Client: The target is the DUF4352 domain-containing protein from Raineyella antarctica: MEMDVPPSVMPADLIPAGLDTSGSGTKWGFISAQGAVGVFRLPSEESDYCKKANAHLKKSYTVNKLDGFTPYKCVTVAVDNRQGQGTVNMYGLQLLDSEGKAYDSVGLSDDKGWMYSGKNYEGGDTTVYNEGVELSNSGNEFYLNPGAKGKKTLFFKEIPANPAHVWVMPNGGFEQVEAMPVGEL

The starting minibinder is: LSEAERALILKDAFEALMDLVDDNGASSAGGAGADNSPPTPVERLVVQLFAAELRKLAERRRQ

Modelled complex:
């Protein structure tokens, strides 16, 4: 979309009074190929879904006597598709550090403890396993149609302190757009 | 407009977008369209300005 609306024509009431622009994280924004607009912070505030996912993972490691528990690092992406023309599922994020090392968002079940299957099915405590299934289904079913807005929490095992590039897959793994830093001007 | 003024508009639009999307349980993890309310004219303008400034920023990074 071309930029042909100069800010000098913008009404004073368009800019919210009292808006705090001094946030503590690096702010990122993107536009999908079909016009959805998304924003997120790195680091992100921990969403309720993120808290539930980490609590479940910790419980599963404890109940199943697994070693090597590491909590997820979460990024909550807010998406406004109300003027977009295509579906957004927020398939993933890829963060690159200054040395080109990639840090990809992961699926919840990529951690061995998420739905620890063999022992849980063989007369173990299926309540914890079933909790993981429910969280996976509720957290991974993000399909934002045109005309809607929403948010999704994405998961990482590691997030670099100073990402140099951020690639977004707003709809499936084949659409990739680069997010822009909006708080580092 | 100056670069500083554009940057301020972009930052203000970012926070407004975060507030519009984040605050009222509008999102469903399993469903698109949890909030299908059409944007107000102000929201439409904020999104358009944000998109325009993002495109300008991306153009500058490619230099």
């Amino acid at each position: 979309m071309e930029m042909d609306v100069p800010p000098s024509v913008m009404p004073a009431d368009l800019i919210p009074a009292g808006l705090d622009t001094s946030g503590s994280g690096t702010k990122w924004g993107f536009i999908s190929a079909q016009g959805a607009v998304g924003v997120f912070r790195l680091p992100s505030e921990e969403s309720d879904y993120c808290k539930k996912a980490n609590a479940h993972l910790k419980k599963s490691y404890t109940v199943n006597k697994l070693d090597g528990f590491t909590p997820y690092k979460c990024v909550t992406v807010a998406v406004d598709n109300r003027q977009g023309q295509g579906t957004v599922n927020m398939y993933g994020l890829q963060l690159l550090d200054s040395e080109g090392k990639a840090y990809d968002s992961v699926g919840l079940s990529d951690d061995k403890g998420w739905m620890y299957s063999g022992k849980n099915y063989e007369g173990g405590d299926t309540t914890v396993y079933n909790e993981g299934v429910e969280l996976s289904n509720s957290g991974n079913e993000f399909y934002l149609n045109p005309g809607a807005k929403g948010k999704k929490t994405l998961f990482f095992k590691e997030i670099p302190a100073n990402p140099a590039h951020v690639w977004v897959m707003p709809n499936g793994g084949f659409e990739q757009v680069e997010a822009m830093p909006v708080g580092e001007l | 407009l100056s670069e500083a003024e554009r940057a301020l508009i972009l930052k203000d639009a970012f926070e407004a977008l975060m507030d519009l999307v984040d605050d009222n349980g509008a999102s469903s993890a399993g469903g698109a369209g949890a909030d299908n309310s059409p944007p107000t004219p102000v929201e439409r303008l904020v999104v358009q300005l944000f998109a325009a400034e993002l495109r300008k920023l991306a153009e500058r990074r490619r230099q």

Consultant: Every structure and outcome here is computed, and none has been checked in a laboratory.

Client: What does A52E+E53D+A58Y do?

Consultant: It makes a better predicted binder, which becomes the parent. All three sit in the binder's second helix. A58 touched only the target's M180, whereas Y58 also packs against I31 and V177 and hydrogen-bonds to the backbone of I31 and E178. As the pose shifts, D53 gains contact with the target's L185, while position 52 still has no steady partner. Tyrosine's ring and hydroxyl plausibly supply the gain, though no mutation is isolated.

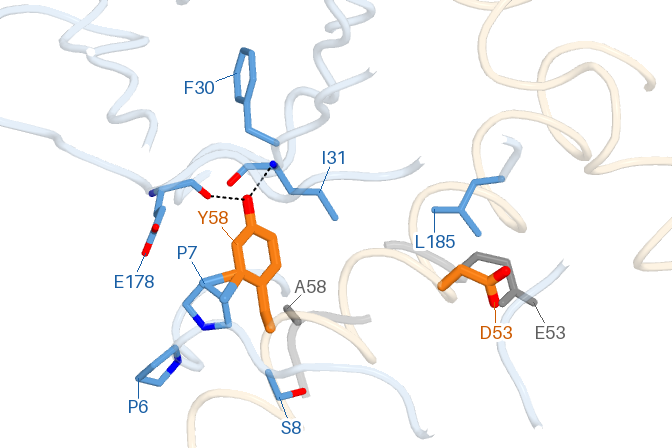
A58Y and E53D near target F30, I31, E178 and L185, with old side chains gray, new ones orange and target residues blue. In every panel, a dashed line is a polar contact in that particular model; the description keeps to bonds found in a majority of the models.

Client: How about V47N+A51M+R61N?

Consultant: Predicted binding is far weaker, and no reliable pose emerges. In the parent's second helix, V47 rests on the target's V37, A51 grazes I31 and V37, and R61 forms a salt bridge with E178. Asparagine is polar for the first site and uncharged for the last, and methionine may crowd the one between.

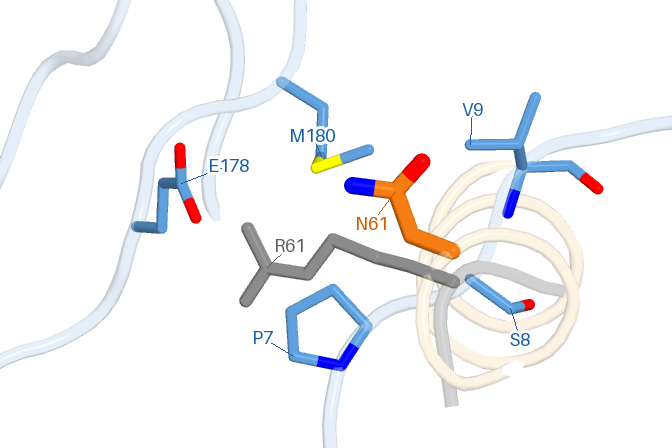
R61N near target E178 and M180.

Client: And F14Y+K56Y?

Consultant: This is a much poorer predicted binder, with no dependable pose. F14, in the first helix, lies against the target's K27, V39, F40, R41 and V182, while K56 has no steady contact. Burying a hydroxyl at 14 could be costly, but Y56 may share the blame.

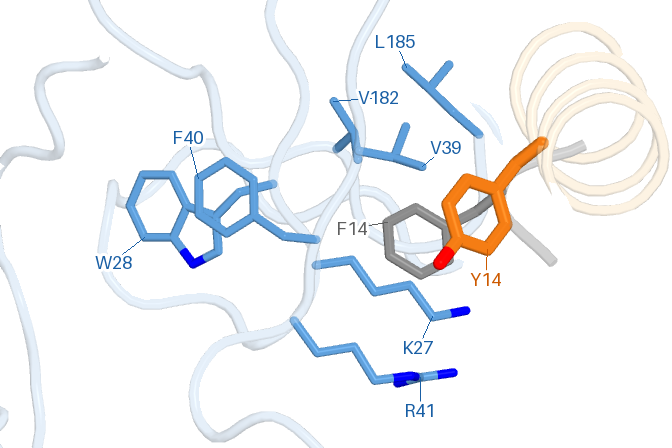
F14Y among target K27, V39, F40, R41 and V182.

Client: What happens with L17M+N36M+Y58W?

Consultant: Predicted binding weakens sharply, leaving the pose uncertain. The parent's L17, in the first helix, packs against target V39, and loop residue N36 only brushes G147 and A148. Tryptophan at 58 stays aromatic but is bulkier and lacks the hydroxyl, so it may not reproduce tyrosine's hydrogen bonds.

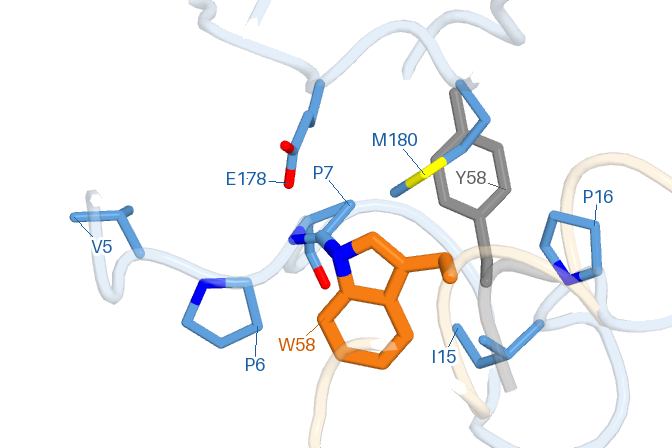
Y58W near target E178 and M180.

Client: What of V21F+A29S+Y58A?

Consultant: The candidate is a far poorer predicted binder and cannot be placed reliably. Alanine strips away the side chain that reached the target's I31, V177 and E178. In the binder's loop, phenylalanine may be too large where V21 meets target K149 and G150, while A29 only skimmed Y143.

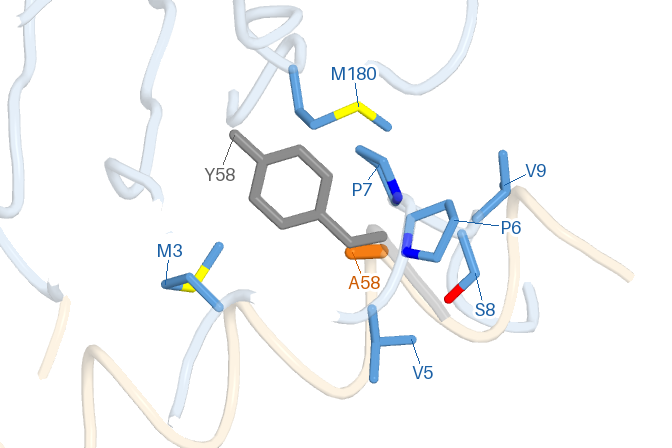
Y58A near target M180 and residues V5 to V9.

Client: How does L17K+S37I fare?

Consultant: Predicted binding is much weaker, without a trustworthy pose. Lysine puts a charge where leucine covered the target's nonpolar V39, and loop residue S37 was only loosely touching R82 and G147. The methionine candidate also lost out, so position 17 may need leucine's shape as well as its hydrophobicity, though neither change came alone.

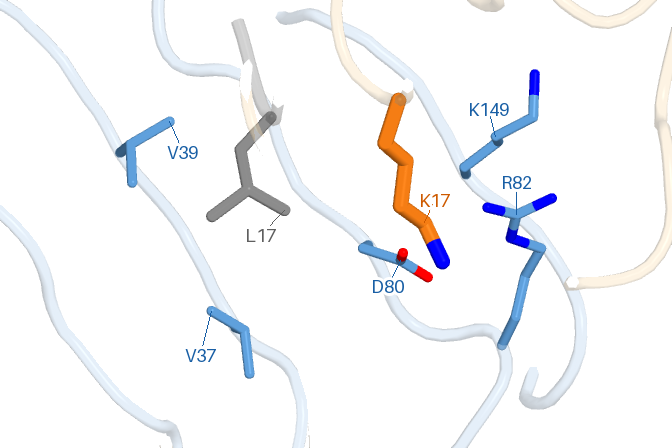
L17K near target V37, V39, D80, R82 and K149.

Client: And D53R+L57K+R60A, in the second helix?

Consultant: That gives a poorer predicted binder. The pose shifts, and R53 and K57 hydrogen-bond to the backbone of target L185 and E184, respectively. However, L57's packing on the target's M10 and M180 disappears, as does R60's on M10. The new polar contacts apparently do not repay the loss of those methionine contacts.

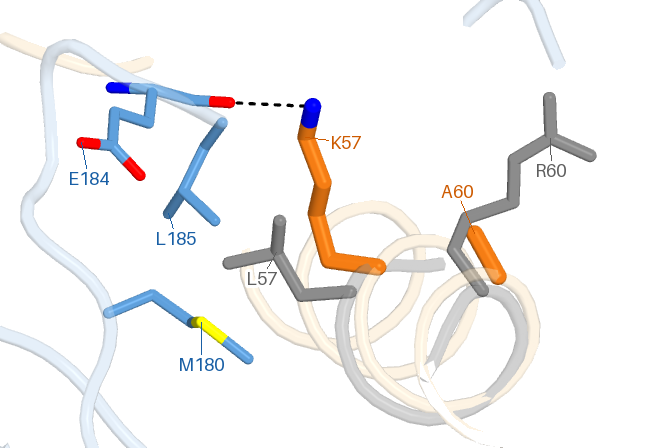
L57K and R60A near target M180, E184 and L185.

Client: What does L54I+K56W+R60A give?

Consultant: Far weaker predicted binding, and no convincing pose. L54 sits against the target's G29, F30, I31 and M180, where isoleucine, which branches nearer the backbone, may fit badly. The candidate also removes the arginine touching target M10 and adds a large ring at 56, which had no steady partner, so the cause is unresolved.

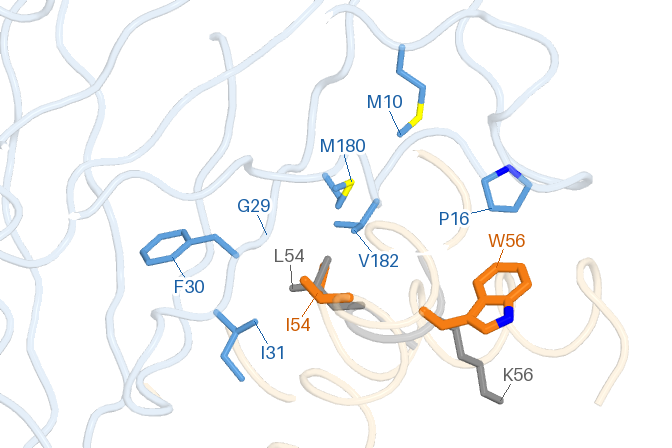
L54I and K56W near target G29, F30, I31 and M180.

Client: How about R44G+K56L+R60Q?

Consultant: Predicted binding is weaker. Position 44 only grazes the target's Q83 before and after, and 56 stays out of steady contact. The pose moves, and Q60 fails to keep arginine's contact with target M10. That loss may matter, as may glycine's tendency to loosen a helix.

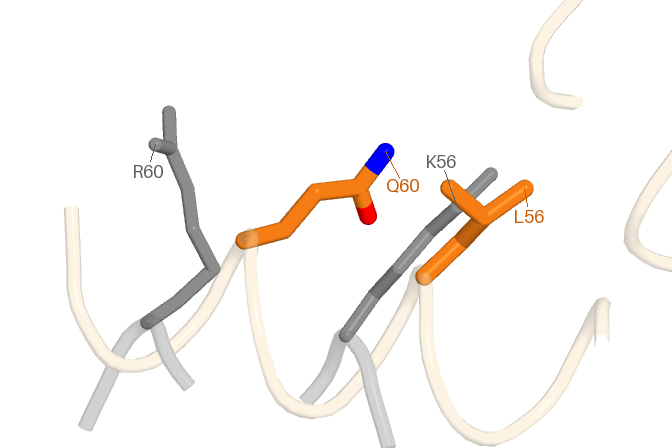
R60Q and K56L, with no target residue close enough to be drawn.

Client: What about G30Y+E43Q?

Consultant: It is a better predicted binder and becomes the parent. In the loop, G30's backbone hydrogen bond with target Y143 gives way to Y30 packing against S138. In the second helix, Q43 holds the target's R82 by a hydrogen bond in place of a salt bridge. The pose shifts, bringing binder I9 onto target L14. Added packing may explain the gain, but the mutations are not separated.

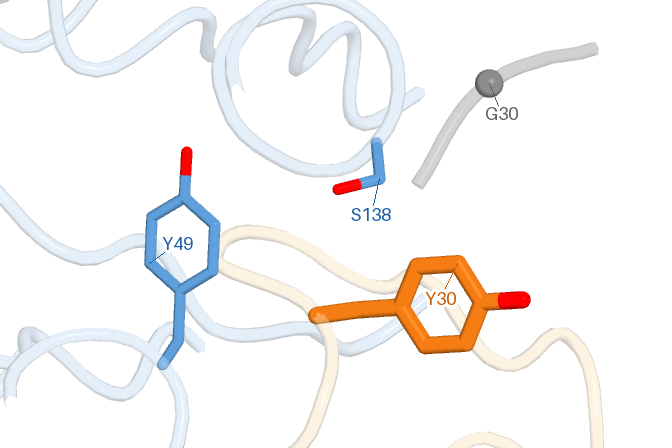
G30Y near target Y49 and S138.

Client: And M18F+A32S+Y58R?

Consultant: Predicted binding falls steeply, and the pose is unresolved. In the parent, M18 of the first helix touches target V39, and loop residue A32 packs against F142 and K152. Arginine removes the ring that lay on the target's I31 and M180. Tryptophan, alanine and arginine at 58 have all accompanied large losses, which points toward tyrosine without proving it.

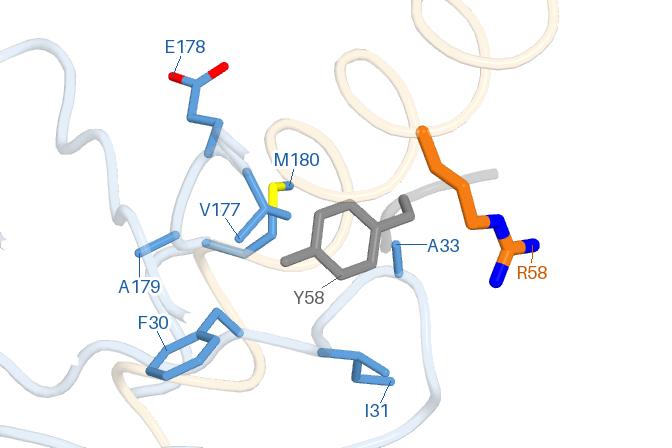
Y58R near target I31, V177, E178 and M180.

Client: What does K11F+M18F+Q43E do?

Consultant: The result is a far better predicted binder, and the new parent. K11, in the first helix, had no steady contact, but F11 packs against the target's K27, V39, R41 and V182, taking over part of F14's site as the pose shifts. F18 trades methionine's contact with V39 for target A78, V79, D80, K149, G150 and K151, with a backbone hydrogen bond to K151. E43 restores the salt bridge to R82.

Flat rings suit small residues and the nonpolar stems of lysine and arginine, so the phenylalanines probably drive the gain, though neither is isolated. M18F was also in the previous candidate, so its companions evidently matter.

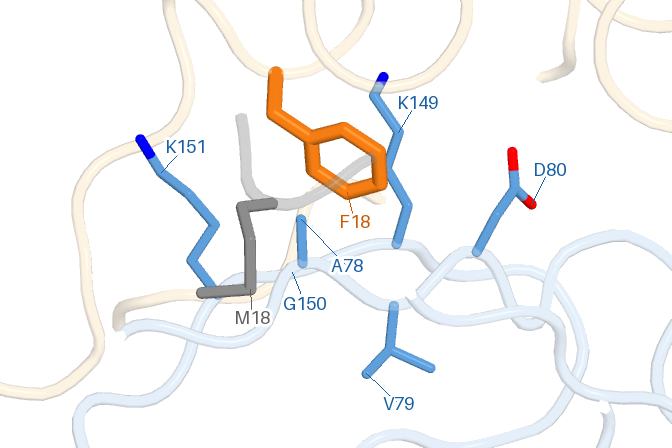
M18F against target A78 to D80 and K149 to K151.

Client: How does F18Y+D23N+V46S compare?

Consultant: It is a much poorer predicted binder. Y18 occupies nearly the same site and even hydrogen-bonds to the backbone of target V79 and D80. In the loop, though, N23 loses D23's packing and hydrogen bonds with target S47 and Y49, and binder V21 lets go of G150 and K151. Position 46 only brushes target L14 either way. A loosened loop is a plausible cause, whether from losing aspartate or from accommodating the hydroxyl.

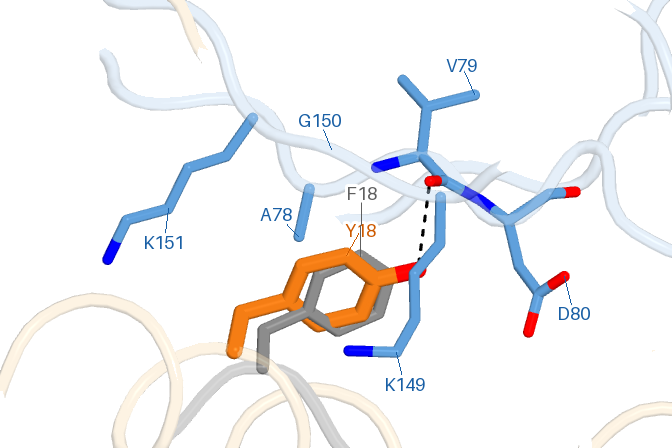
F18Y against target A78 to D80 and K149 to K151.

Client: And A26K+Q48D?

Consultant: Predicted binding is about the same, so the parent stays. D48, in the second helix, turns a glancing contact with target Q83 into a hydrogen bond, and binder R44 adds another. In the loop, K26 loses alanine's backbone hydrogen bond to target K52 and only skims E141, while binder N24 and Y30 shed contacts. Gains and losses may cancel.

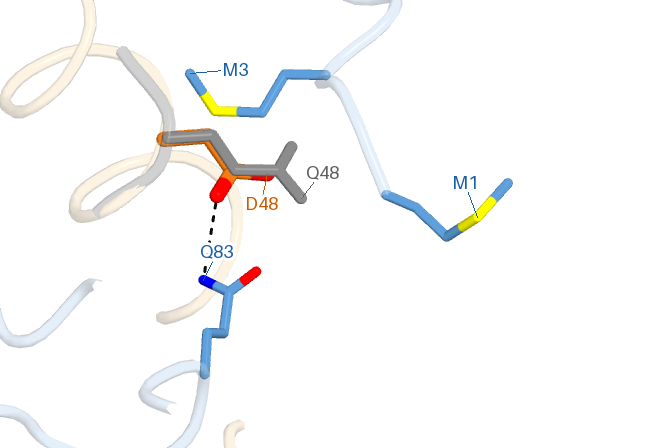
Q48D near target M1, M3 and Q83.

Client: What about A7G+E43Q+R44A?

Consultant: Predicted binding is essentially unchanged, and the parent is kept. In the first helix, G7 gives up alanine's contact with target L185 and just grazes V182. Q43 again replaces the salt bridge to target R82 with a hydrogen bond, and position 44 remains at the edge of Q83. This suggests that the charge at 43 is dispensable.

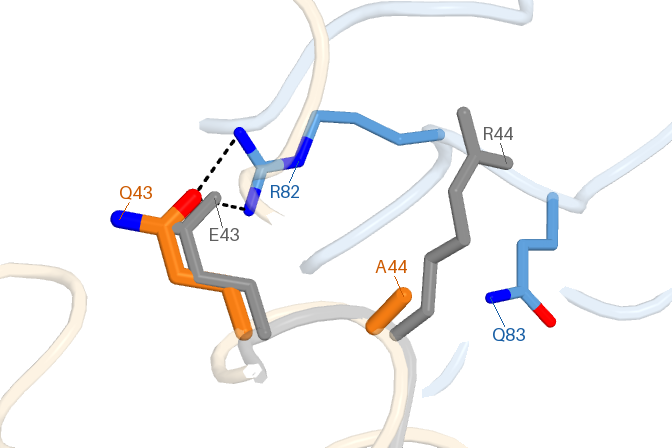
E43Q and R44A near target R82 and Q83.

Client: Which design comes out best overall?

Consultant: The K11F+M18F+Q43E candidate, a far better predicted binder than the start, with a confidently modelled interface. It differs from the start by K11F+M18F+G30Y+A52E+E53D+A58Y, and its sequence is: LSEAERALILFDAFEALFDLVDDNGASSAYGAGADNSPPTPVERLVVQLFAEDLRKLYERRRQ

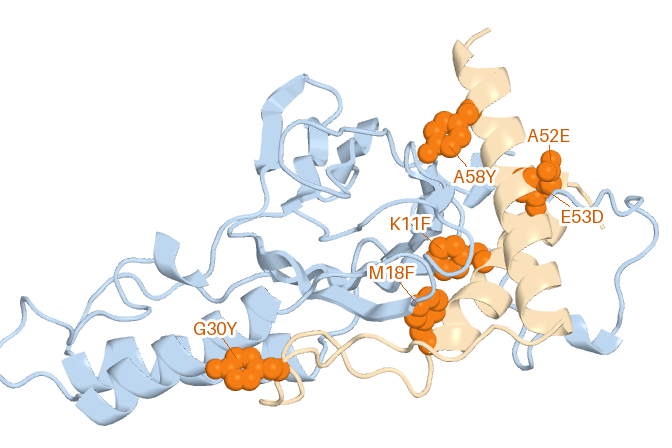
The final complex, with the target pale blue, the binder pale orange and side chains that differ from the start as orange spheres.

Client: What does this target want from a binder?

Consultant: The predictions favor aromatic and hydrophobic side chains over its strands, bearing in mind that mutations always came in groups. From the first helix, phenylalanine at 11 covers target K27, V39, R41 and V182, at 14 covers V37 and V39, and at 18 lies between A78 to D80 and K149 to K151. From the second, F50 meets target V37 and V39, L54 meets G29 to I31, L57 meets M180, and Y58 combines packing with backbone hydrogen bonds at I31 and E178.

Around that core, they favor keeping binder D23 against target S47 and Y49, acidic D12 and E15 by target R41, and R61 by target E178. Either glutamate or glutamine at 43 appears to suit target R82, and position 44 tolerates alanine.

They argue against replacing Y58, L54 or L17, putting lysine at 57, swapping F14 or F18 for tyrosine, or giving up established packing and loop contacts for extra hydrogen bonds.